The target is a SpoVG family protein from Bacillota, possibly just one domain of it: MEITDIRMNLLDNAGGVKAIGSFSLDNSFAVRGMRVMEDKKGRNFVAFPSRERANGDYEDIAFPLSKEFYHQITDAFMKEFHRKQEEMASQEQDKFQDQGQKPTEDVPKPHRGRGR

Its site spans strands, loops and a helix, with a hydrophobic patch bordered by charged residues. The binder is a nanobody that starts as: QLQLVESGGGLVQAGGSLRLSCTASGSSNYMGWFRQGPGKEREFVAVINVRFGSTYYVDSVKGRFTISRDNAKNTLYLQMNSLKSEDTAVYYCAALLSPFDWDHGYWGKGTRVTVSS

Predicted starting complex, target first:
């Protein structure tokens, strides 16, 4: 199986979620609800689509069964995540230069619960 | 926070068997066993997808070790058969945040297994 399309949107770190995205298999099957998460130590990892159970637990509803396919998916996802972060950083530099001001180091952004 | 408590370790002769248990204070999609031998880094042993039931093992334990789970008791097991001296290690129960992601999860304090020849 070949991963043929990765799509991703960065988020404002809502509840430890850094990005949401999807991928396709052989241009024929889409998997949505992929996330890039941040752990308590600030490290990033890929989480697979899940649903909340009635008891408040979460269960994955789509996931790899082999280590090789896991790495194929997650390596591709993390590569796109870093690319998008670099793109966002460049856009912030351009906006700073347009405003004629240095970036402020401690301006908190409001938390938003949307962006999917 | 998820708490994990291992039990069932001990001293056993080569060729013998042990069954490790792990109780968890909560639930996780992926649970597994890791081990750390003398002077070695912690290594993966086995993982189970708790609800789907799929399992994955490191090659060195395939056919000898069996991971299983009692969902009603929220208890994870590792049945270790045909033990070898190279299986001597501290065995850790783990709850993984993502499948096959050995770097992100919660671990217990471990239970020691010593296999004498």

Numbering runs sequentially along each chain, with no antibody scheme. Every structure and outcome here is a computed prediction, not a measurement.

Initially, binder Phe52, Pro99 and Phe100 cover the patch around target Phe48, Phe63, Leu65 and Tyr70. Binder Asn29 and Tyr30 hydrogen-bond to target Asp60, and binder His104 rests against target Asp39, Arg43 and Phe45. Swaps are always in the binder, and each variant is compared with the baseline, the best design so far.

## Variant 1: positions 27, 29, 51

For Ser27→Tyr + Asn29→Gln + Arg51→Lys, the predicted binding verdict is favorable. Position 27 loses its hydrogen bond to target Asp57. The longer Gln29 leaves target Glu59 to pack on Asp60 and hydrogen-bond to its backbone. Lys51 still touches target Glu59, without the salt bridge, and stays near the like-charged Arg53 without packing against it. The backbone bond may outweigh these losses, but no swap is isolated. All three carry forward.

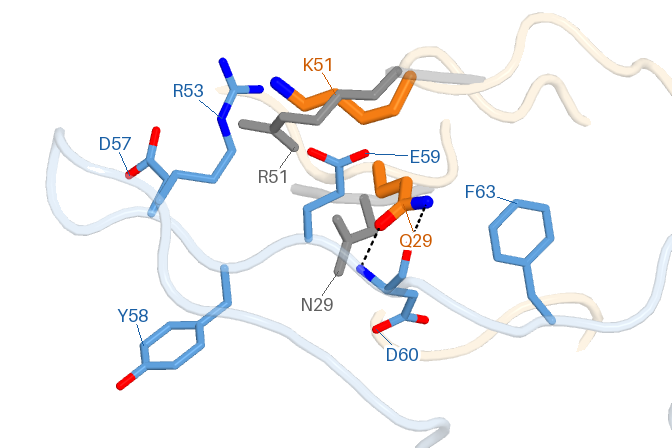
Arg51→Lys and Asn29→Gln near target Arg53, Glu59 and Asp60, with old side chains gray, new ones orange and target residues blue. In every panel, a dashed line is a polar contact in that particular model; only those that persist from model to model count as bonds in the text.

## Variant 2: positions 30, 56, 104

The binder bearing Tyr30→Trp + Tyr56→Val + His104→Asp is predicted to fall far short of the baseline. Tyr30 and His104 had hydrogen-bonded to target Asp60 and Asp39 respectively, while Tyr56 lay against target Ser66 and Lys67. The variant has no reliable pose, so explanations are inferences: Trp lacks the hydroxyl, Val has less reach, and Asp would face another acid.

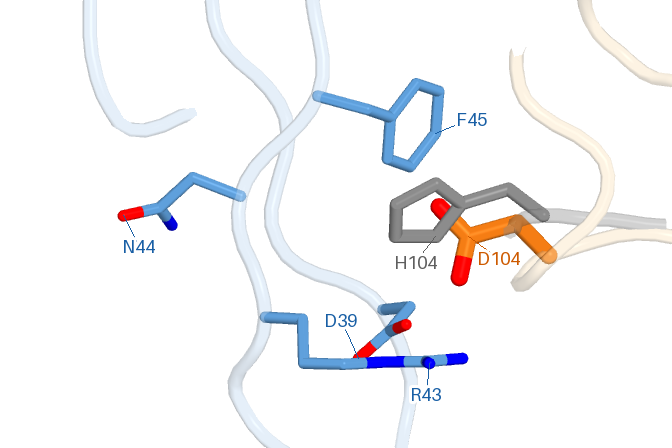
His104→Asp near target Asp39 and Phe45, overlaid on the earlier design's pose.

## Variant 3: position 29

If we introduce Gln29→His, we can expect much looser binding. With this swap alone, the binder can no longer be placed confidently. Gln29's flexible amide reaches the backbone of target Asp60, and a rigid ring probably cannot reproduce that geometry, even though histidine can hydrogen-bond.

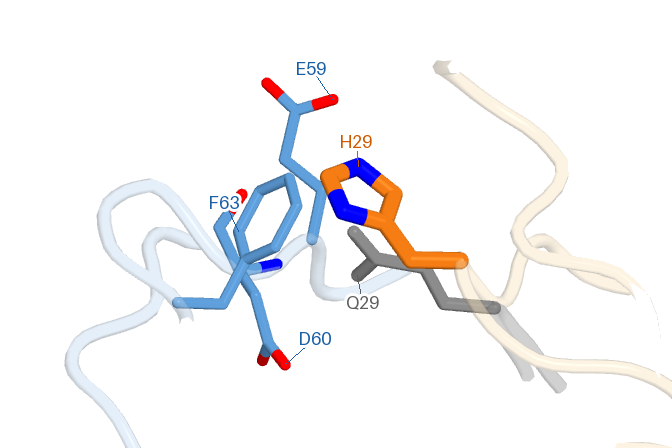
Gln29→His beside target Glu59, Asp60 and Phe63.

## Variant 4: positions 29, 54, 104

With Gln29→Tyr + Ser54→Met + His104→Ser in place, modelled binding is far weaker than the baseline's. Ser54 had only grazed target Leu65, whereas Gln29 bonded to target Asp60 and His104 to target Asp39. The new pose is uncertain, but replacing those hydrogen-bonding residues is the likelier cause.

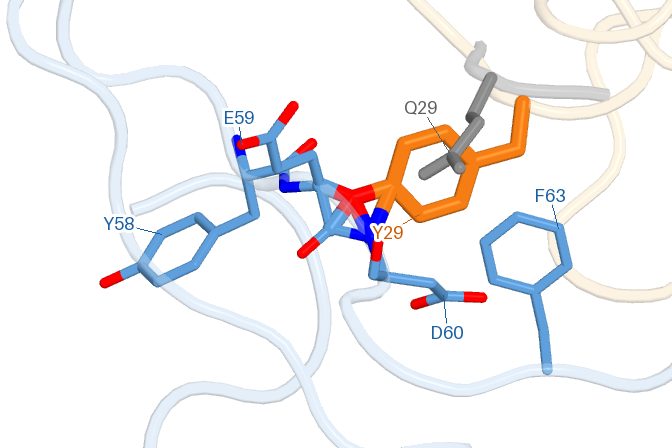
Gln29→Tyr beside target Glu59, Asp60 and Phe63.

## Variant 5: positions 29, 51, 100

The binder takes Gln29→Tyr + Lys51→Asp + Phe100→Glu, and severe impairment of binding is predicted. No dependable pose emerges. In the baseline, Phe100 lies along target Pro64 through Lys67 and against Tyr70, where a carboxylate would probably be costly to bury. Asp51 might also repel target Glu59, and Gln29's amide is gone again.

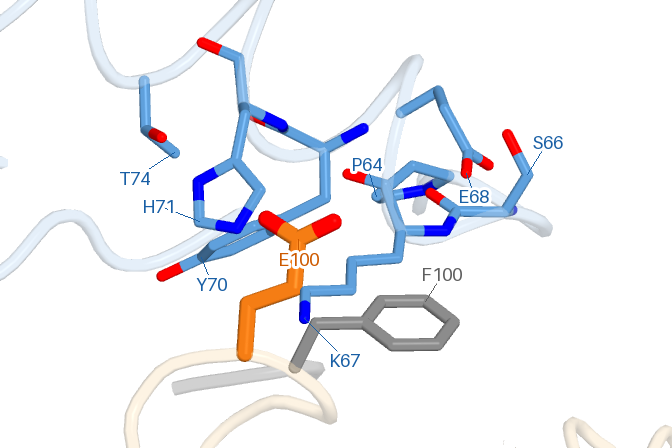
Phe100→Glu near target Pro64, Lys67 and Tyr70, overlaid on the earlier design's pose.

## Variant 6: positions 27, 98

Here Tyr27→Ser + Ser98→Ile raises predicted binding. Position 27 has no persistent target contact before or after. Position 98 trades a hydrogen bond to the backbone of target Val46 for packing against Phe45, Ala47 and Tyr70, a largely nonpolar surface suited to a branched hydrocarbon. That makes Ile98 the likelier contributor, though it is not tested alone.

Nearby, binder Asp103 exchanges its backbone hydrogen bond to target Arg43 for a salt bridge, while binder Leu97 and Phe100 lose touch with target Phe45 and Pro64 respectively. Both swaps enter the baseline.

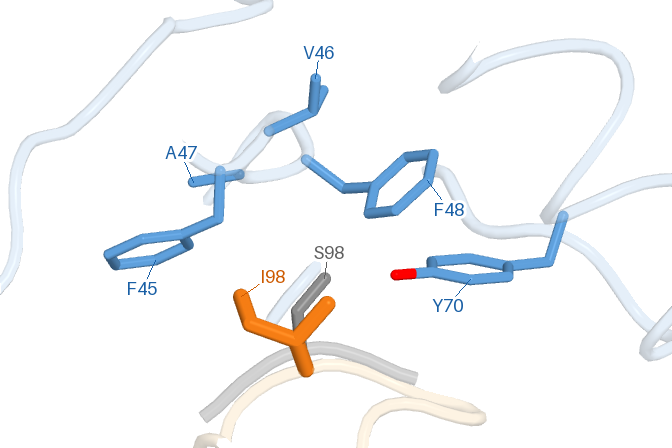
Ser98→Ile among target Phe45, Val46, Ala47, Phe48 and Tyr70.

## Variant 7: positions 52, 56, 104

For Phe52→Met + Tyr56→Asp + His104→Phe, the computed verdict is strongly unfavorable. In the baseline, Phe52 covers target Phe63 and Leu65, Tyr56 hydrogen-bonds to target Glu68, and His104 to target Asp39. The variant's placement is unresolved, but Asp56 could repel Glu68, Met52 gives up a flat packing face, and Phe104 lacks histidine's hydrogen-bonding nitrogens.

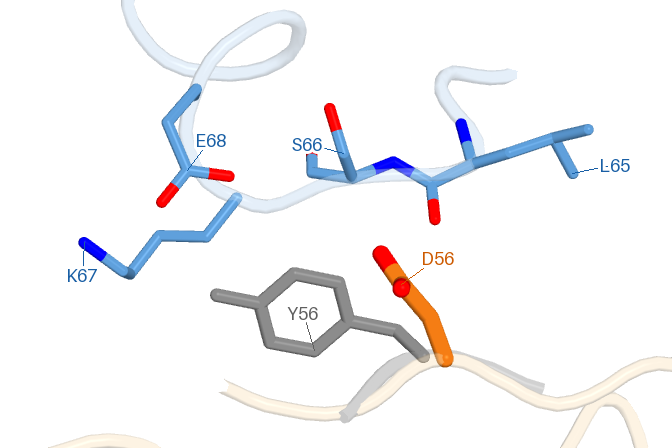
Tyr56→Asp near target Ser66, Lys67 and Glu68, overlaid on the earlier design's pose.

## Variant 8: positions 98, 100, 101

The binder carrying Ile98→Ser + Phe100→Arg + Asp101→Tyr badly underperforms the baseline in the prediction. It finds no convincing fit. Asp101 had only brushed target Phe45 and Tyr70, so the likelier problem is that Ile98 and Phe100, both packed against that tyrosine, turn polar together.

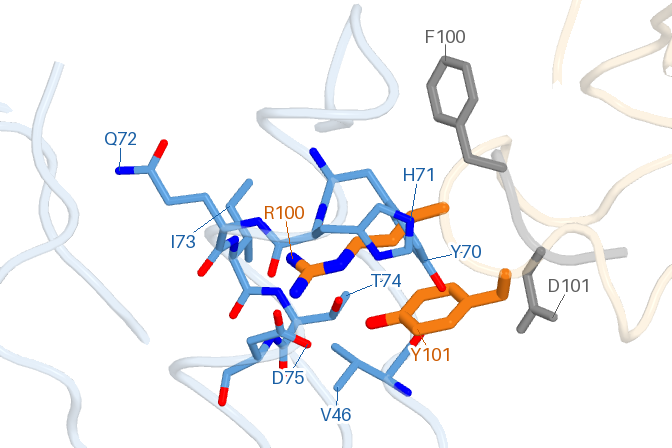
Phe100→Arg and Asp101→Tyr near target Val46, Tyr70 and Thr74, overlaid on the earlier design's pose.

## Variant 9: positions 29, 100

Introduce Gln29→Phe + Phe100→Arg, and the prediction is much looser binding. Phe29 has no side-chain group to bond with target Asp60, and Arg100 brings a charge where a ring lay against target Leu65 and Tyr70. Either could explain why no trustworthy pose remains.

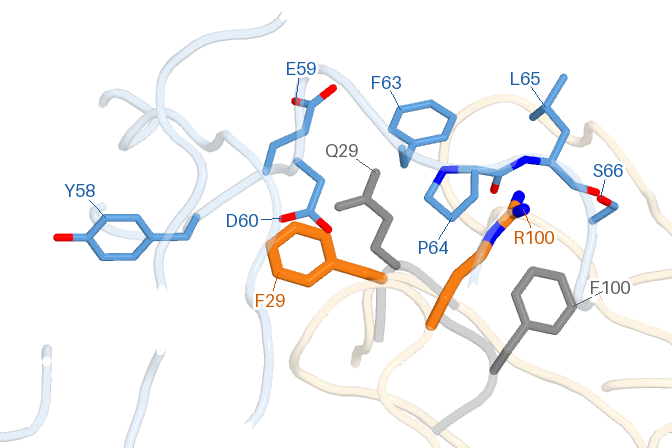
Phe100→Arg and Gln29→Phe near target Asp60, Phe63 and Leu65, overlaid on the earlier design's pose.

## Variant 10: positions 29, 30, 56

With Gln29→Arg + Tyr30→Asn + Tyr56→Asn, expected binding is far weaker than the baseline's. Both Gln29 and Tyr30 had held target Asp60, and an opposite charge at 29 does not rescue this combination. The short asparagines may fail to reach target Asp60 and Glu68, though the pose is too uncertain to tell.

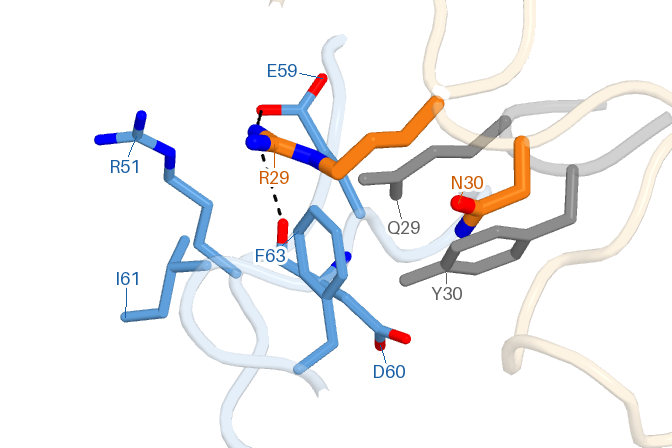
Gln29→Arg and Tyr30→Asn near target Glu59, Asp60 and Ile61.

## Variant 11: positions 98, 103, 104

The swaps are Ile98→Ser + Asp103→Gln + His104→Val, and a large predicted loss of binding follows. They remove the side chains behind the packing on target Ala47, the salt bridge to Arg43 and the hydrogen bond to Asp39. The hold on this strand region probably weakens as a whole, and no clear pose is found.

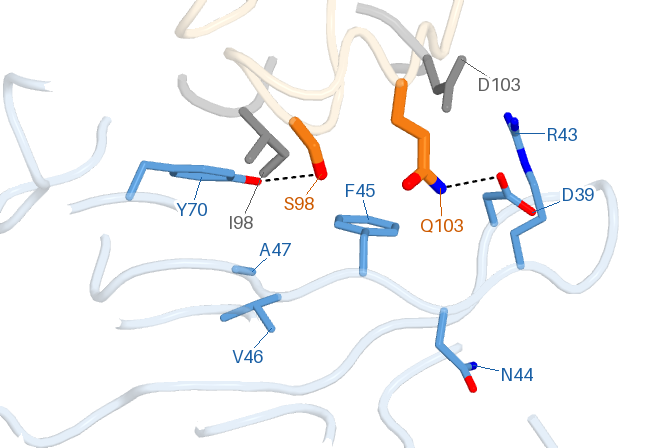
Ile98→Ser and Asp103→Gln near target Arg43, Phe45 and Ala47.

## Variant 12: position 100

Here Phe100→Met sharply lowers predicted binding. Methionine is hydrophobic too, yet this lone swap leaves the binder without a credible placement. The surface formed by target Leu65, Ser66, Lys67 and Tyr70 seems to need phenylalanine's broad, rigid ring, which a flexible chain cannot mimic.

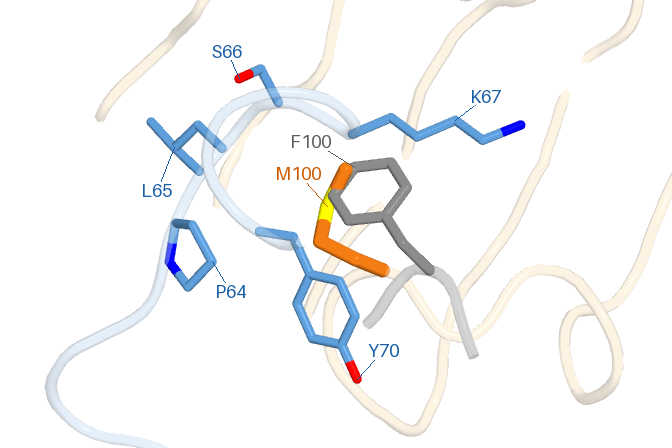
Phe100→Met beside target Leu65, Ser66, Lys67 and Tyr70.

## Variant 13: positions 99, 103

Looking at Pro99→Tyr + Asp103→Arg, the modelled verdict is very unfavorable. Pro99 had nestled against target Phe48 and Pro64, and Asp103 paired with target Arg43. With no settled pose to inspect, plausible causes are crowding by tyrosine, loss of proline's loop rigidity, and repulsion between arginines.

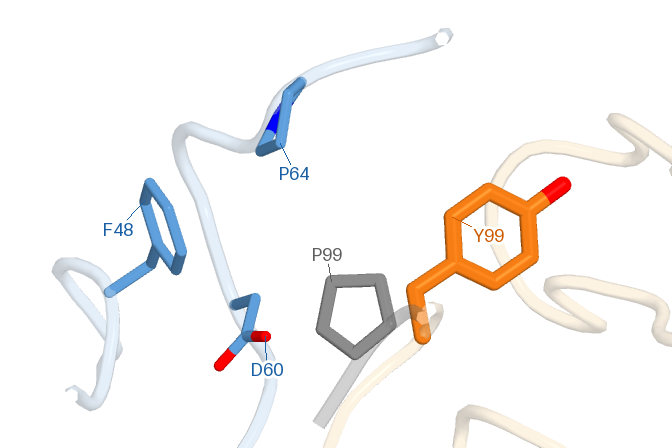
Pro99→Tyr near target Phe48, Asp60 and Pro64.

## Variant 14: positions 29, 98, 100

The binder bearing Gln29→Asn + Ile98→Ser + Phe100→Arg is predicted to trail the baseline by a wide margin. Its contacts cannot be assigned reliably. Asn29 and Ser98 both made hydrogen bonds in the starting design, so suspicion falls mainly on losing Phe100's ring against target Tyr70, though the reversions may add to it.

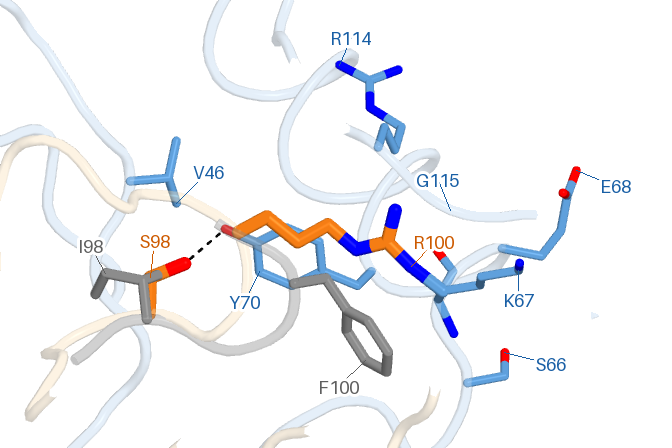
Phe100→Arg and Ile98→Ser near target Val46, Lys67 and Tyr70.

## Variant 15: positions 52, 56, 99

If we make Phe52→Gly + Tyr56→Asn + Pro99→Ala, we see much looser computed binding. Each swap shrinks a packing residue: Phe52 on target Phe63, Tyr56 on target Lys67, and Pro99 on target Phe48. Too little contact surface probably remains to define a pose.

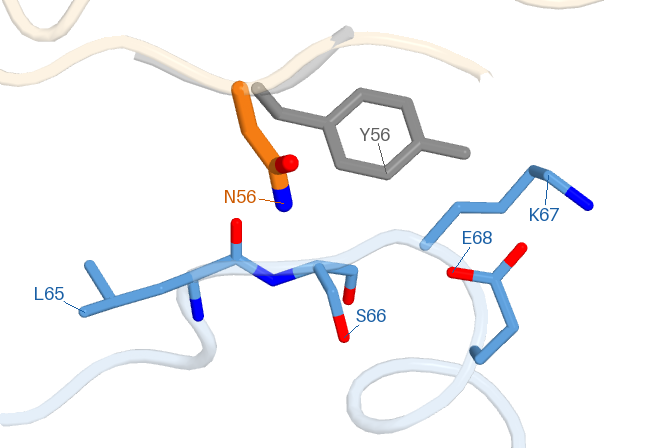
Tyr56→Asn near target Ser66, Lys67 and Glu68, overlaid on the earlier design's pose.

## Variant 16: positions 29, 100, 104

With Gln29→Tyr + Phe100→Tyr + His104→Asn in place, predicted binding is far below the baseline's. The pose is again doubtful. Tyr100 keeps the ring that met target Tyr70 and adds a hydroxyl, but the binder's partners for target Asp60 and Asp39 change too, so the hydroxyl cannot be singled out.

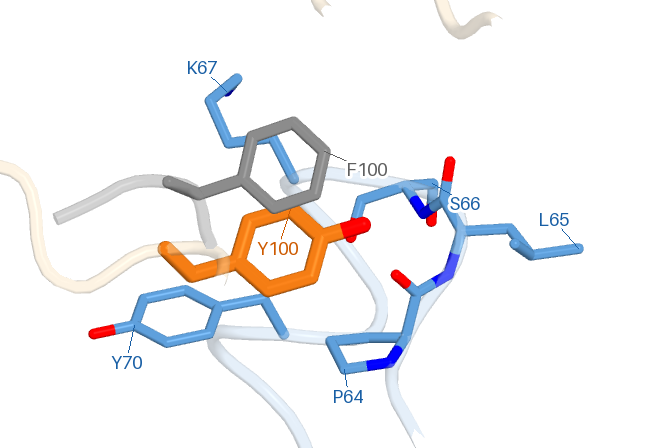
Phe100→Tyr near target Leu65, Lys67 and Tyr70, overlaid on the earlier design's pose.

## Variant 17: position 102

The binder is changed by Trp102→Glu, and predicted binding is enhanced. Neither residue contacts the target consistently, so direct contacts do not explain the gain. Binder Ile98 adds packing on target Phe48, and binder His104 on target Asp39, suggesting that the loop settles differently. The swap is kept.

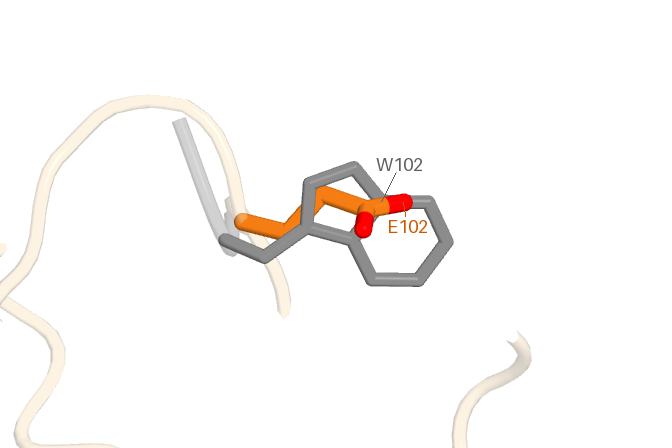
Trp102→Glu, with no target residue close enough to draw.

## What this target wants

Variant 17 is the best overall, differing from the start by Asn29→Gln + Arg51→Lys + Ser98→Ile + Trp102→Glu. It is predicted to bind far better than the starting design, with moderate confidence in the interface.

Its sequence is: QLQLVESGGGLVQAGGSLRLSCTASGSSQYMGWFRQGPGKEREFVAVINVKFGSTYYVDSVKGRFTISRDNAKNTLYLQMNSLKSEDTAVYYCAALLIPFDEDHGYWGKGTRVTVSS

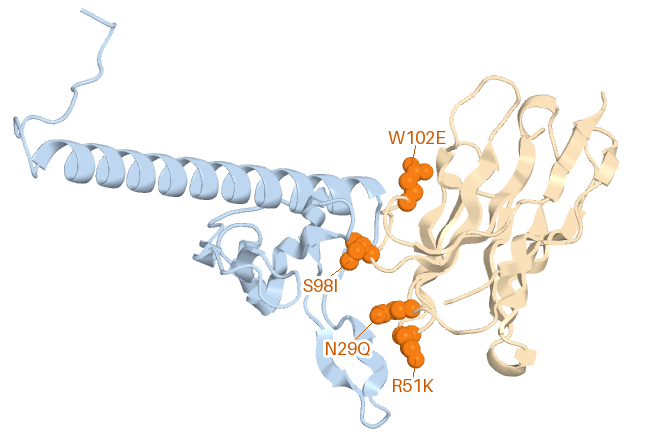
The whole final complex, target pale blue and binder pale orange, with side chains that differ from the start as orange spheres.

The predictions favor a nonpolar center made of binder Ile98, Pro99 and Phe100: a branched aliphatic residue on target Phe45 and Ala47, a compact ring on Phe48 and Pro64, and an aromatic face on Leu65 and Tyr70. Binder Phe52 and Tyr56 extend that packing over target Phe63 and Lys67.

Around it, they favor matched polar partners: binder Gln29 and Tyr30 for target Asp60, binder Asp103 for target Arg43, and binder His104 for target Asp39. At binder position 102, outside the contact surface, glutamate is preferred to tryptophan.

The clearest swaps to avoid are Gln29→His and Phe100→Met, since each alone greatly weakens predicted binding. Less directly, the combined swaps argue against other rings at 29, charge at 100, smaller packing residues, and like charges facing target Asp39, Arg43 or Glu68.